# Reading a minibinder's interface with a germin-like protein

The starting design is a 91-residue minibinder that lays its first and third helices against a germin-like protein from Chenopodioideae.

Target sequence: MNTLAIIFIIFLSATPLSASNANIEVDYCIANRSLPKGHQGYPCKDPAKVTTDDFVFTGFRGEKIITNIFRNNVTRANHDTFPALNGLGLSMSRLDLGVGGIVPVHSHRTSEIIVLINGTIIAGIIDTNNTAYFKRLEPGDVMIFPQFLLHFQVNVGKTRALAFVGLNGANPGIQITSTALFAGNLPAKIASQITLISPGEVRRLRMIFDRIGTGQ

Starting binder: MTEEEKADATVERLFVAALMIEAKIINAALKGARVSEEELNQIEKELRELKAETEANADAFVPEQYESLMDFIELLFANLEIARRKKKEAS

Computed backbone of the complex, before any changes:
């Protein structure tokens, strides 16, 4: 075996031809939401039943109602609400912030990019050293929130703010500690077990959050 | 700076301060029993000072801004109480 043949074999085995990678088996997998999702997303809808409408999300149309304690509305286009995103590694959200509206400190499994369309917000990141990086954004400004980092937005203007968000996952998740524990649908027993707070106190906190209307 | 610009800067600083305190409460809750009582007391002191400063500067706010920040501050007190109970339960 000559030196050129050895170099050629090593080069081919060490540098897979990514453009010809055989793991591209299907063009899409429209979520079949009638079946349970796994760690990689939903099973696919029957391809024979796919139509143009499967690839279009119209849920961002119209005025959004803002009624929660944070004075926000987040309309999500993820694999649950836009089944065609299933397995595509992206999603989008529309963010509406009333005057004084807040998206409290939270994190996602994914990175996030925001563009401000209307109004004035402060947006910020808090890194693992507890250093904050925040800035006032004007319409047209873009900010990135790296994966897993705590971040926030607040409407510091005197009019409603509108922004759009892209995320590099079809199901980015969100963690807002108090909302996830007390304003959601977690059974009080489970919330008690994971917080080490008594079941009676969990029920009291839930009544406070339910009365305030923090579910958004 | 104009008086309006000074008022706007005050409102922005107070909202950001509230969010920084929220981050401190989240981090304190994640420490569980390892968070010191001194750290919890310092966070509470900062939160009380924020509330007092917000009330003292109420005229800088549009009413909806003031209501939002005051509501958020009350939520932060509730979250701090959760962090204190988590430390007590783990001790």
């Amino acid at each position: 075996m000559n030196t050129l043949a050895i170099i050629f074999i090593i080069f081919l085995s060490a540098t897979p031809l990514s453009a010809s990678n055989a793991n591209i088996e299907v063009d899409y997998c429209i979520a079949n939401r009638s079946l349970p999702k796994g760690h990689q997303g939903y099973p696919c809808k029957d391809p024979a039943k796919v139509t143009t409408d499967d690839f279009v999300f119209t849920g961002f149309r119209g005025e959004k109602i803002i009624t929660n304690i944070f004075r926000n509305n987040v309309t999500r286009a993820n694999h649950d609400t836009f089944p065609a995103l299933n397995g595509l590694g992206l999603s989008m959200s529309r963010l509406d912030l009333g005057v004084g509206g807040i998206v409290p400190v939270h994190s996602h499994r994914t990175s996030e990019i925001i563009v401000l369309i209307n109004g004035t917000i402060i947006a910020g990141i808090i890194d693992t050293n507890n250093t904050a990086y925040f800035k006032r954004l004007e319409p047209g400004d873009v900010m990135i929130f790296p994966q897993f980092l705590l971040h926030f937005q607040v409407n510091v203007g005197k009019t409603r703010a509108l922004a759009f968000v892209g995320l590099n996952g079809a199901n980015p998740g969100i963690q807002i500690t108090s909302t996830a524990l007390f304003a959601g649908n977690l059974p009080a027993k489970i919330a008690s077990q994971i917080t080490l707070i008594s079941p009676g106190e969990v029920r009291r906190l839930r009544m406070i959050f339910d009365r305030i209307g923090t579910g958004q | 700076m104009t008086e309006e610009e000074k008022a706007d800067a005050t409102v922005e600083r107070l909202f950001v301060a509230a969010l920084m305190i929220e981050a401190k409460i989240i981090n304190a809750a994640l420490k569980g029993a390892r968070v010191s009582e001194e750290e919890l007391n310092q966070i509470e002191k900062e939160l009380r000072e924020l509330k007092a400063e917000t009330e003292a500067n109420a005229d800088a706010f549009v009413p909806e801004q003031y209501e939002s920040l005051m509501d958020f501050i009350e939520l932060l007190f509730a979250n701090l109480e959760i962090a204190r109970r988590k430390k007590k339960e783990a001790s």

Helix 1 rests on a largely hydrophobic surface that includes the target's Val105, Ile122, Ile126, Phe152 and Val154. Helix 3 runs past the target's Arg71 and Phe70 toward Phe182. All structures and binding effects here are model predictions, and experiments might show something different.

## Helix 1 beside the target's Val105

Q: Does I26L improve binding to the target?

A: No, predicted binding is far worse. The binder's Ile26 rests against the target's Val105, and with leucine the model finds no reliable placement for the binder. The two side chains are equally large, which suggests that the position of the branch matters.

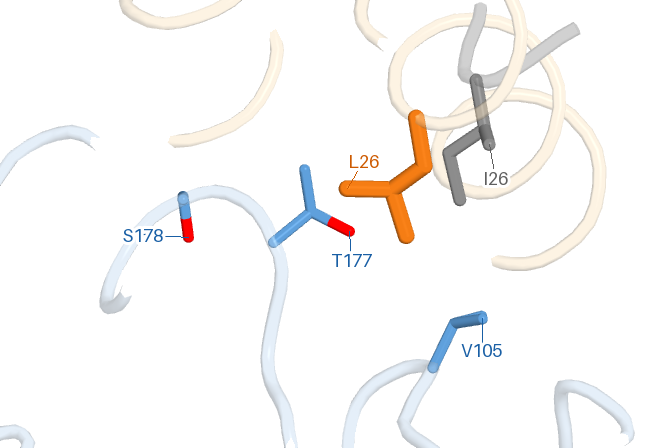
I26L near the target's Val105, Thr177 and Ser178, with the old side chain gray, the new one orange and target residues blue. Throughout, dashed lines are the polar contacts of just the one model drawn; only those that persist from model to model count as bonds in the text.

Q: Would the I26H variant bind better or worse than the best design so far?

A: Worse, the model predicts. His26 trades the Val105 contact for a hydrogen bond to the target's Thr177, while the binder's Phe72 loses touch with the target's Pro104. The polar bond apparently does not repay the lost packing, and Ile26 stays.

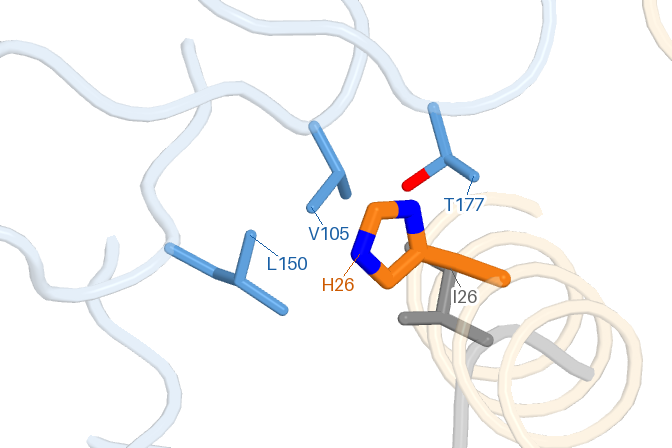
I26H beside the target's Val105, Leu150 and Thr177.

## Across both binding helices

Q: Would V62A+L75M hurt how this binder sticks to the target?

A: Yes, it is predicted to hurt badly. The binder's loop residue Val62 touches the target's Lys158, and Leu75 on helix 3 meets Phe70 and Phe209. The variant has no dependable bound structure, and the blame cannot be divided between its mutations.

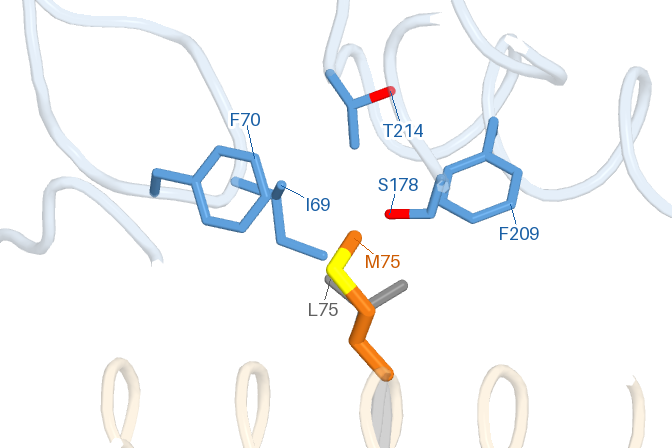
L75M, overlaid on the earlier pose, near the target's Phe70 and Phe209.

Q: For F15V+I82F, which way does binding move, if at all?

A: Sharply downward in the prediction. On helix 1, Phe15 covers the target's Gly100, Ile102 and Val154; on helix 3, Ile82 meets Phe182 and Leu205. Shrinking one could leave a gap and enlarging the other could crowd the interface, but the variant's placement is too uncertain to tell.

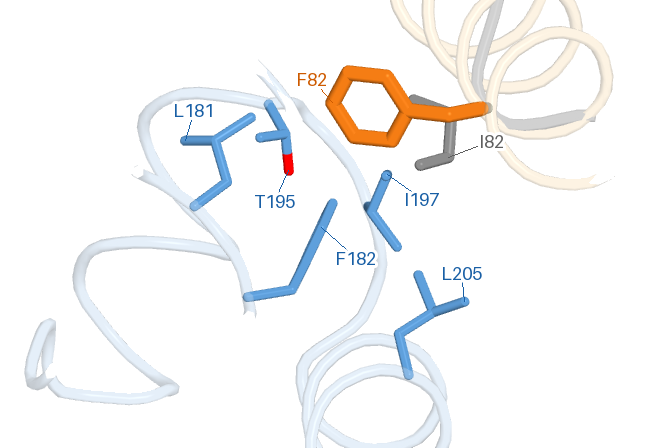
I82F, overlaid on the earlier pose, near the target's Phe182, Ile197 and Leu205.

Q: In the model, does E22N+F72V tighten or loosen the complex?

A: It loosens the modelled complex greatly, leaving no clear binding arrangement. Glu22 on helix 1 hydrogen-bonds to the backbone of the target's Val105, while Phe72 on helix 3 nestles against Phe70, Ile102 and Pro104. Losing the charge, the ring or both could be responsible.

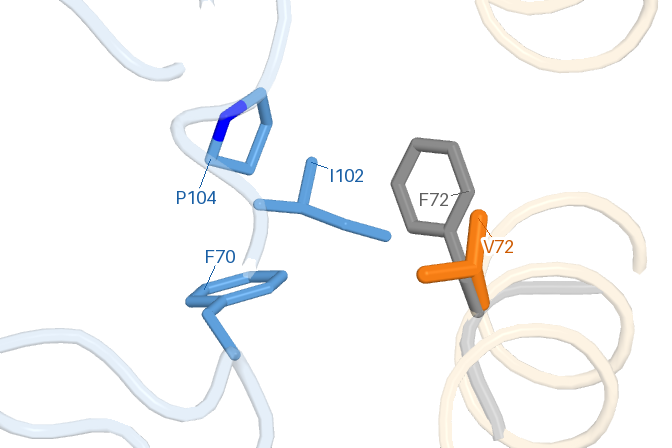
F72V, overlaid on the earlier pose, with the target's Phe70, Ile102 and Pro104.

Q: Does F15V alone improve binding?

A: No, predicted binding is far worse, and the binder again cannot be placed reliably. This mutation is therefore damaging even without I82F. Valine is probably too short to cover the target's Ile102 and Val154 as the ring does.

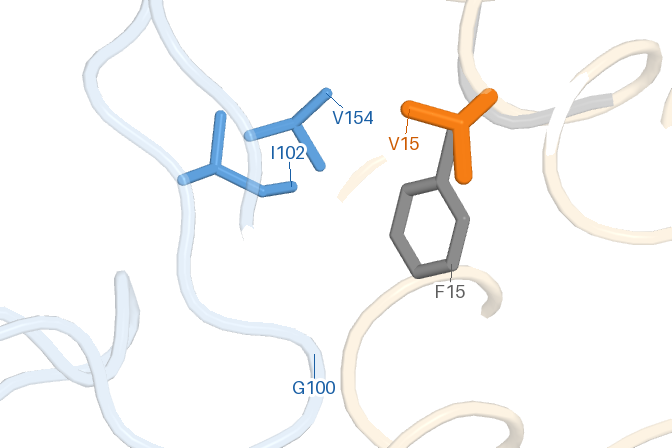
F15V, overlaid on the earlier pose, with the target's Gly100, Ile102 and Val154.

Q: Would E12V+S68E bind better or worse than the best design so far?

A: Far worse in the model, with no trustworthy pose, so the starting design still stands. Glu12 on helix 1 forms a salt bridge with the target's Arg136, and Ser68 on helix 3 hydrogen-bonds to the Gly100 backbone. Valine cannot keep that bridge and glutamate may not fit in serine's place, though neither is tested alone.

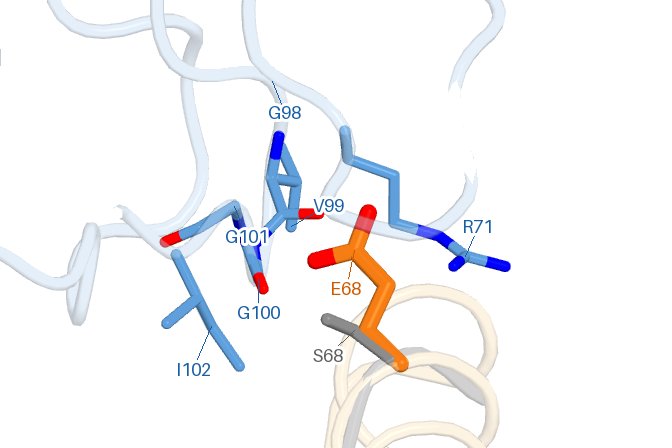
S68E, overlaid on the earlier pose, near the target's Arg71, Val99 and Gly100.

Q: Would L19M+E22D hurt the binder's hold on the target?

A: No, it is predicted to help, and both helix 1 mutations are carried forward. Met19 keeps leucine's contacts with the target's Phe152 and Val154 and touches Ile102 in place of Val105. Asp22 gives up Pro104 but preserves the hydrogen bond to the Val105 backbone. Flexible methionine and a shorter acid may fit more comfortably, although neither can take the credit alone.

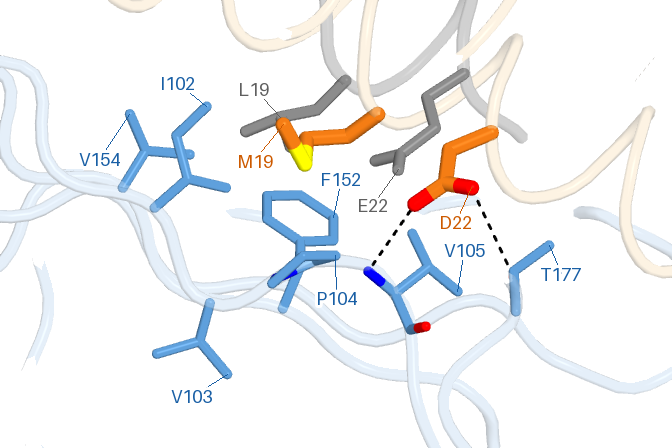
L19M+E22D among the target's Ile102, Pro104, Val105, Phe152 and Val154.

Q: For F15Y+L75M, what is the direction of any change in binding?

A: Steeply downward by prediction, with no settled pose. The binder's Phe15 now lies against the target's Ile102 and Val154, a nonpolar patch that may not welcome tyrosine's hydroxyl. Replacing Leu75 against Phe70 and Phe209 could equally be the cause.

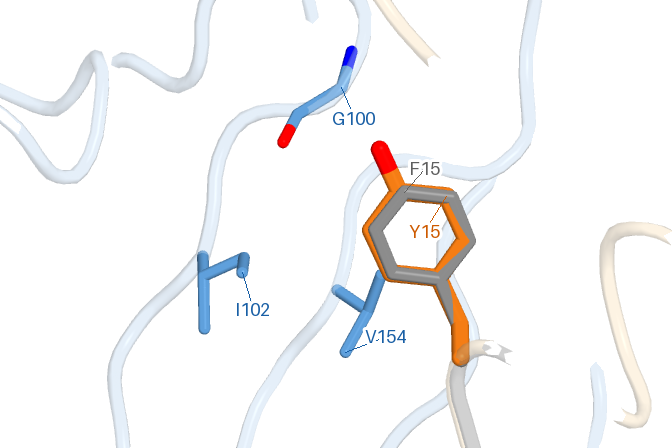
F15Y, overlaid on the earlier pose, with the target's Gly100, Ile102 and Val154.

## Polar contacts at the target's Arg71 and Asn130

Q: Does D71H tighten or loosen the modelled complex?

A: It loosens it in the model and is not kept. On helix 3, His71 still touches the target's Ile69 but loses aspartate's salt bridge to the target's Arg71. That charge pair probably matters, though neighbouring contacts also shift.

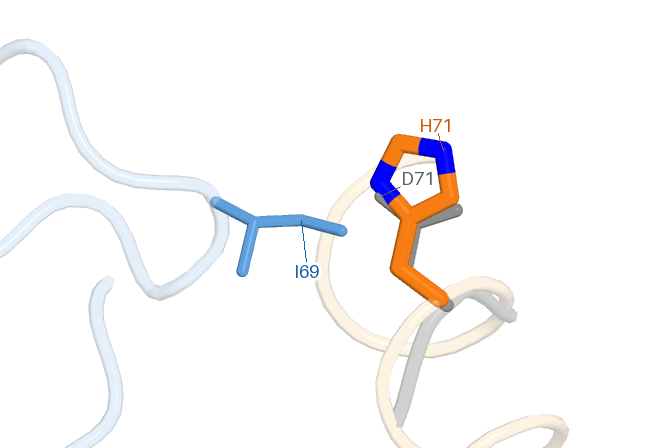
D71H beside the target's Ile69, with the old binder overlaid on the new pose.

Q: Does N27R improve binding to the target?

A: Yes, predicted binding improves, and the mutation joins L19M+E22D. On helix 1, Arg27 retains asparagine's hydrogen bond to the target's Asn130, adds others to the backbone of Ile126 and Asp127, and leans on Leu150. Arginine's reach and hydrogen-bond donors likely outweigh a contact lost between the binder's Met20 and the target's Phe152.

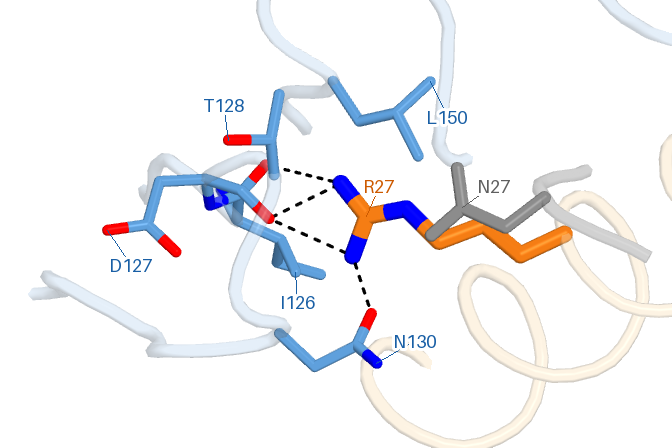
N27R with the target's Ile126, Asp127, Asn130 and Leu150.

## Along helix 1 and the far end of helix 3

Q: Would D8N+V16T bind better or worse than the best design so far?

A: Far worse, according to the model, which cannot place it with confidence. On helix 1, Asp8 forms a salt bridge with the target's Lys158, and Val16 sits against Ile122 and Phe134. Both replacements roughly preserve shape, so lost charge or added polarity is the likely problem.

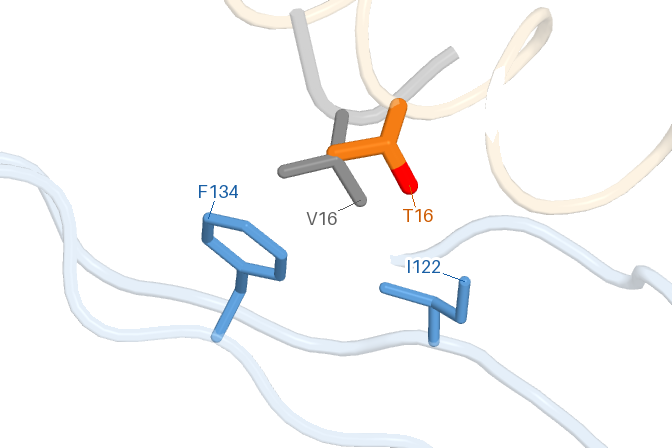
V16T beside the target's Ile122 and Phe134.

Q: Would M20K+E89R hurt how the binder sticks?

A: Yes, the predicted harm is large. The binder's Met20 contacts the target's Ile126 and Ala132, whereas Lys20 keeps only Ala132. Glu89 merely grazes the target's Leu196, and Arg89 finds no lasting partner. A charge on the hydrophobic face of helix 1 is a plausible cause, but it is not isolated.

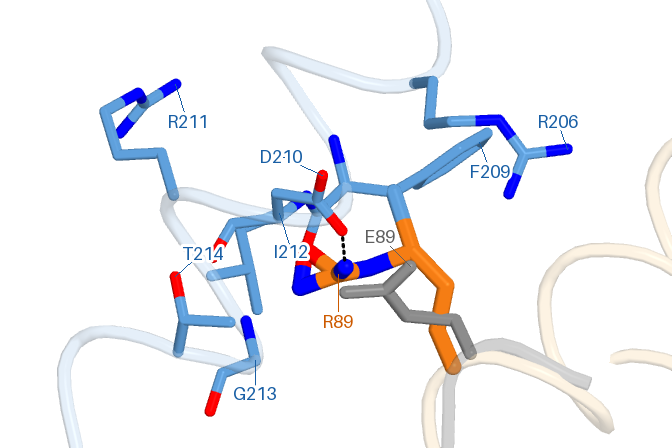
E89R near the target's Arg206, Phe209 and Asp210, with the old binder overlaid on the new pose.

Q: For V16G, which way does binding go, if anywhere?

A: Far downward in the model, with no convincing bound arrangement. Glycine removes the side chain that meets the target's Ile122 and Phe134, and its flexibility may also unsettle helix 1.

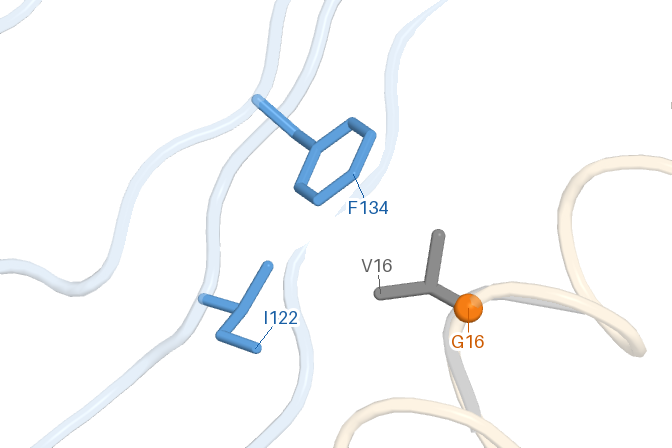
V16G, overlaid on the earlier pose, with the target's Ile122 and Phe134.

Q: In the model, does K86R tighten or loosen the complex?

A: Neither; predicted binding is about the same, and Lys86 stays. Both side chains only brush the target's Leu181 from helix 3, so exchanging one positive charge for another probably changes little.

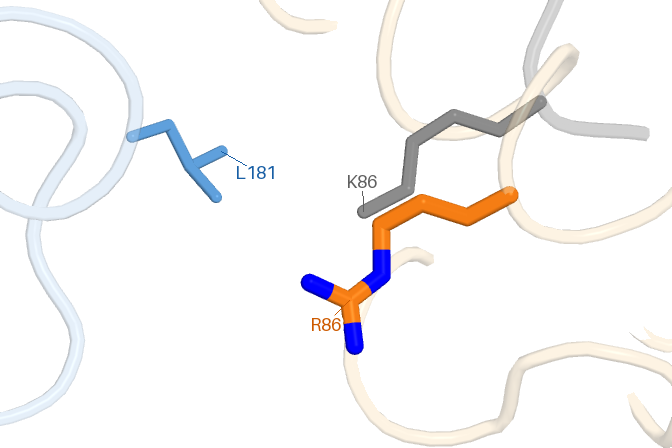
K86R beside the target's Leu181.

## The whole interface

The best design overall carries L19M+E22D+N27R. It is predicted to bind far better than the start, with a confidently modelled interface.

Final binder: MTEEEKADATVERLFVAAMMIDAKIIRAALKGARVSEEELNQIEKELRELKAETEANADAFVPEQYESLMDFIELLFANLEIARRKKKEAS

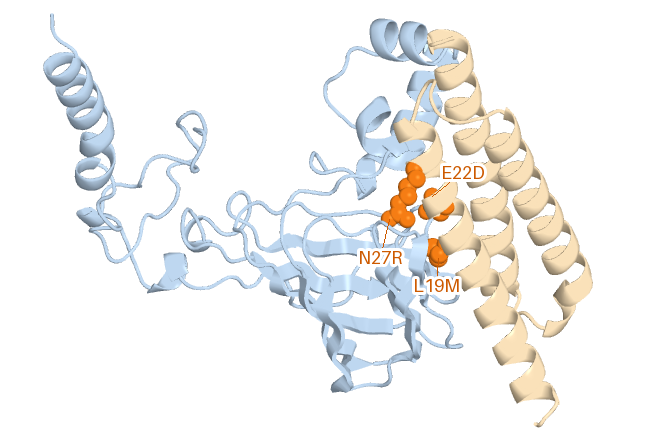
The final complex, with the target pale blue, the binder pale orange and the L19M+E22D+N27R side chains as orange spheres.

The predictions favor a closely fitted hydrophobic face on the binder's first helix: a ring at Phe15, and branched nonpolar side chains at Val16 and Ile26. They also favor a long hydrogen-bond donor at Arg27 and an acid at Asp71, opposite the target's Arg71.

Evidence from paired mutations, which is less certain, supports Met19 with Asp22, nonpolar residues at binder positions 20, 62, 72, 75 and 82, acids at 8 and 12, and a small polar Ser68. The predictions argue against shrinking the hydrophobic anchors, making them polar or breaking the salt bridges. At Ile26, even a change of branching is best avoided.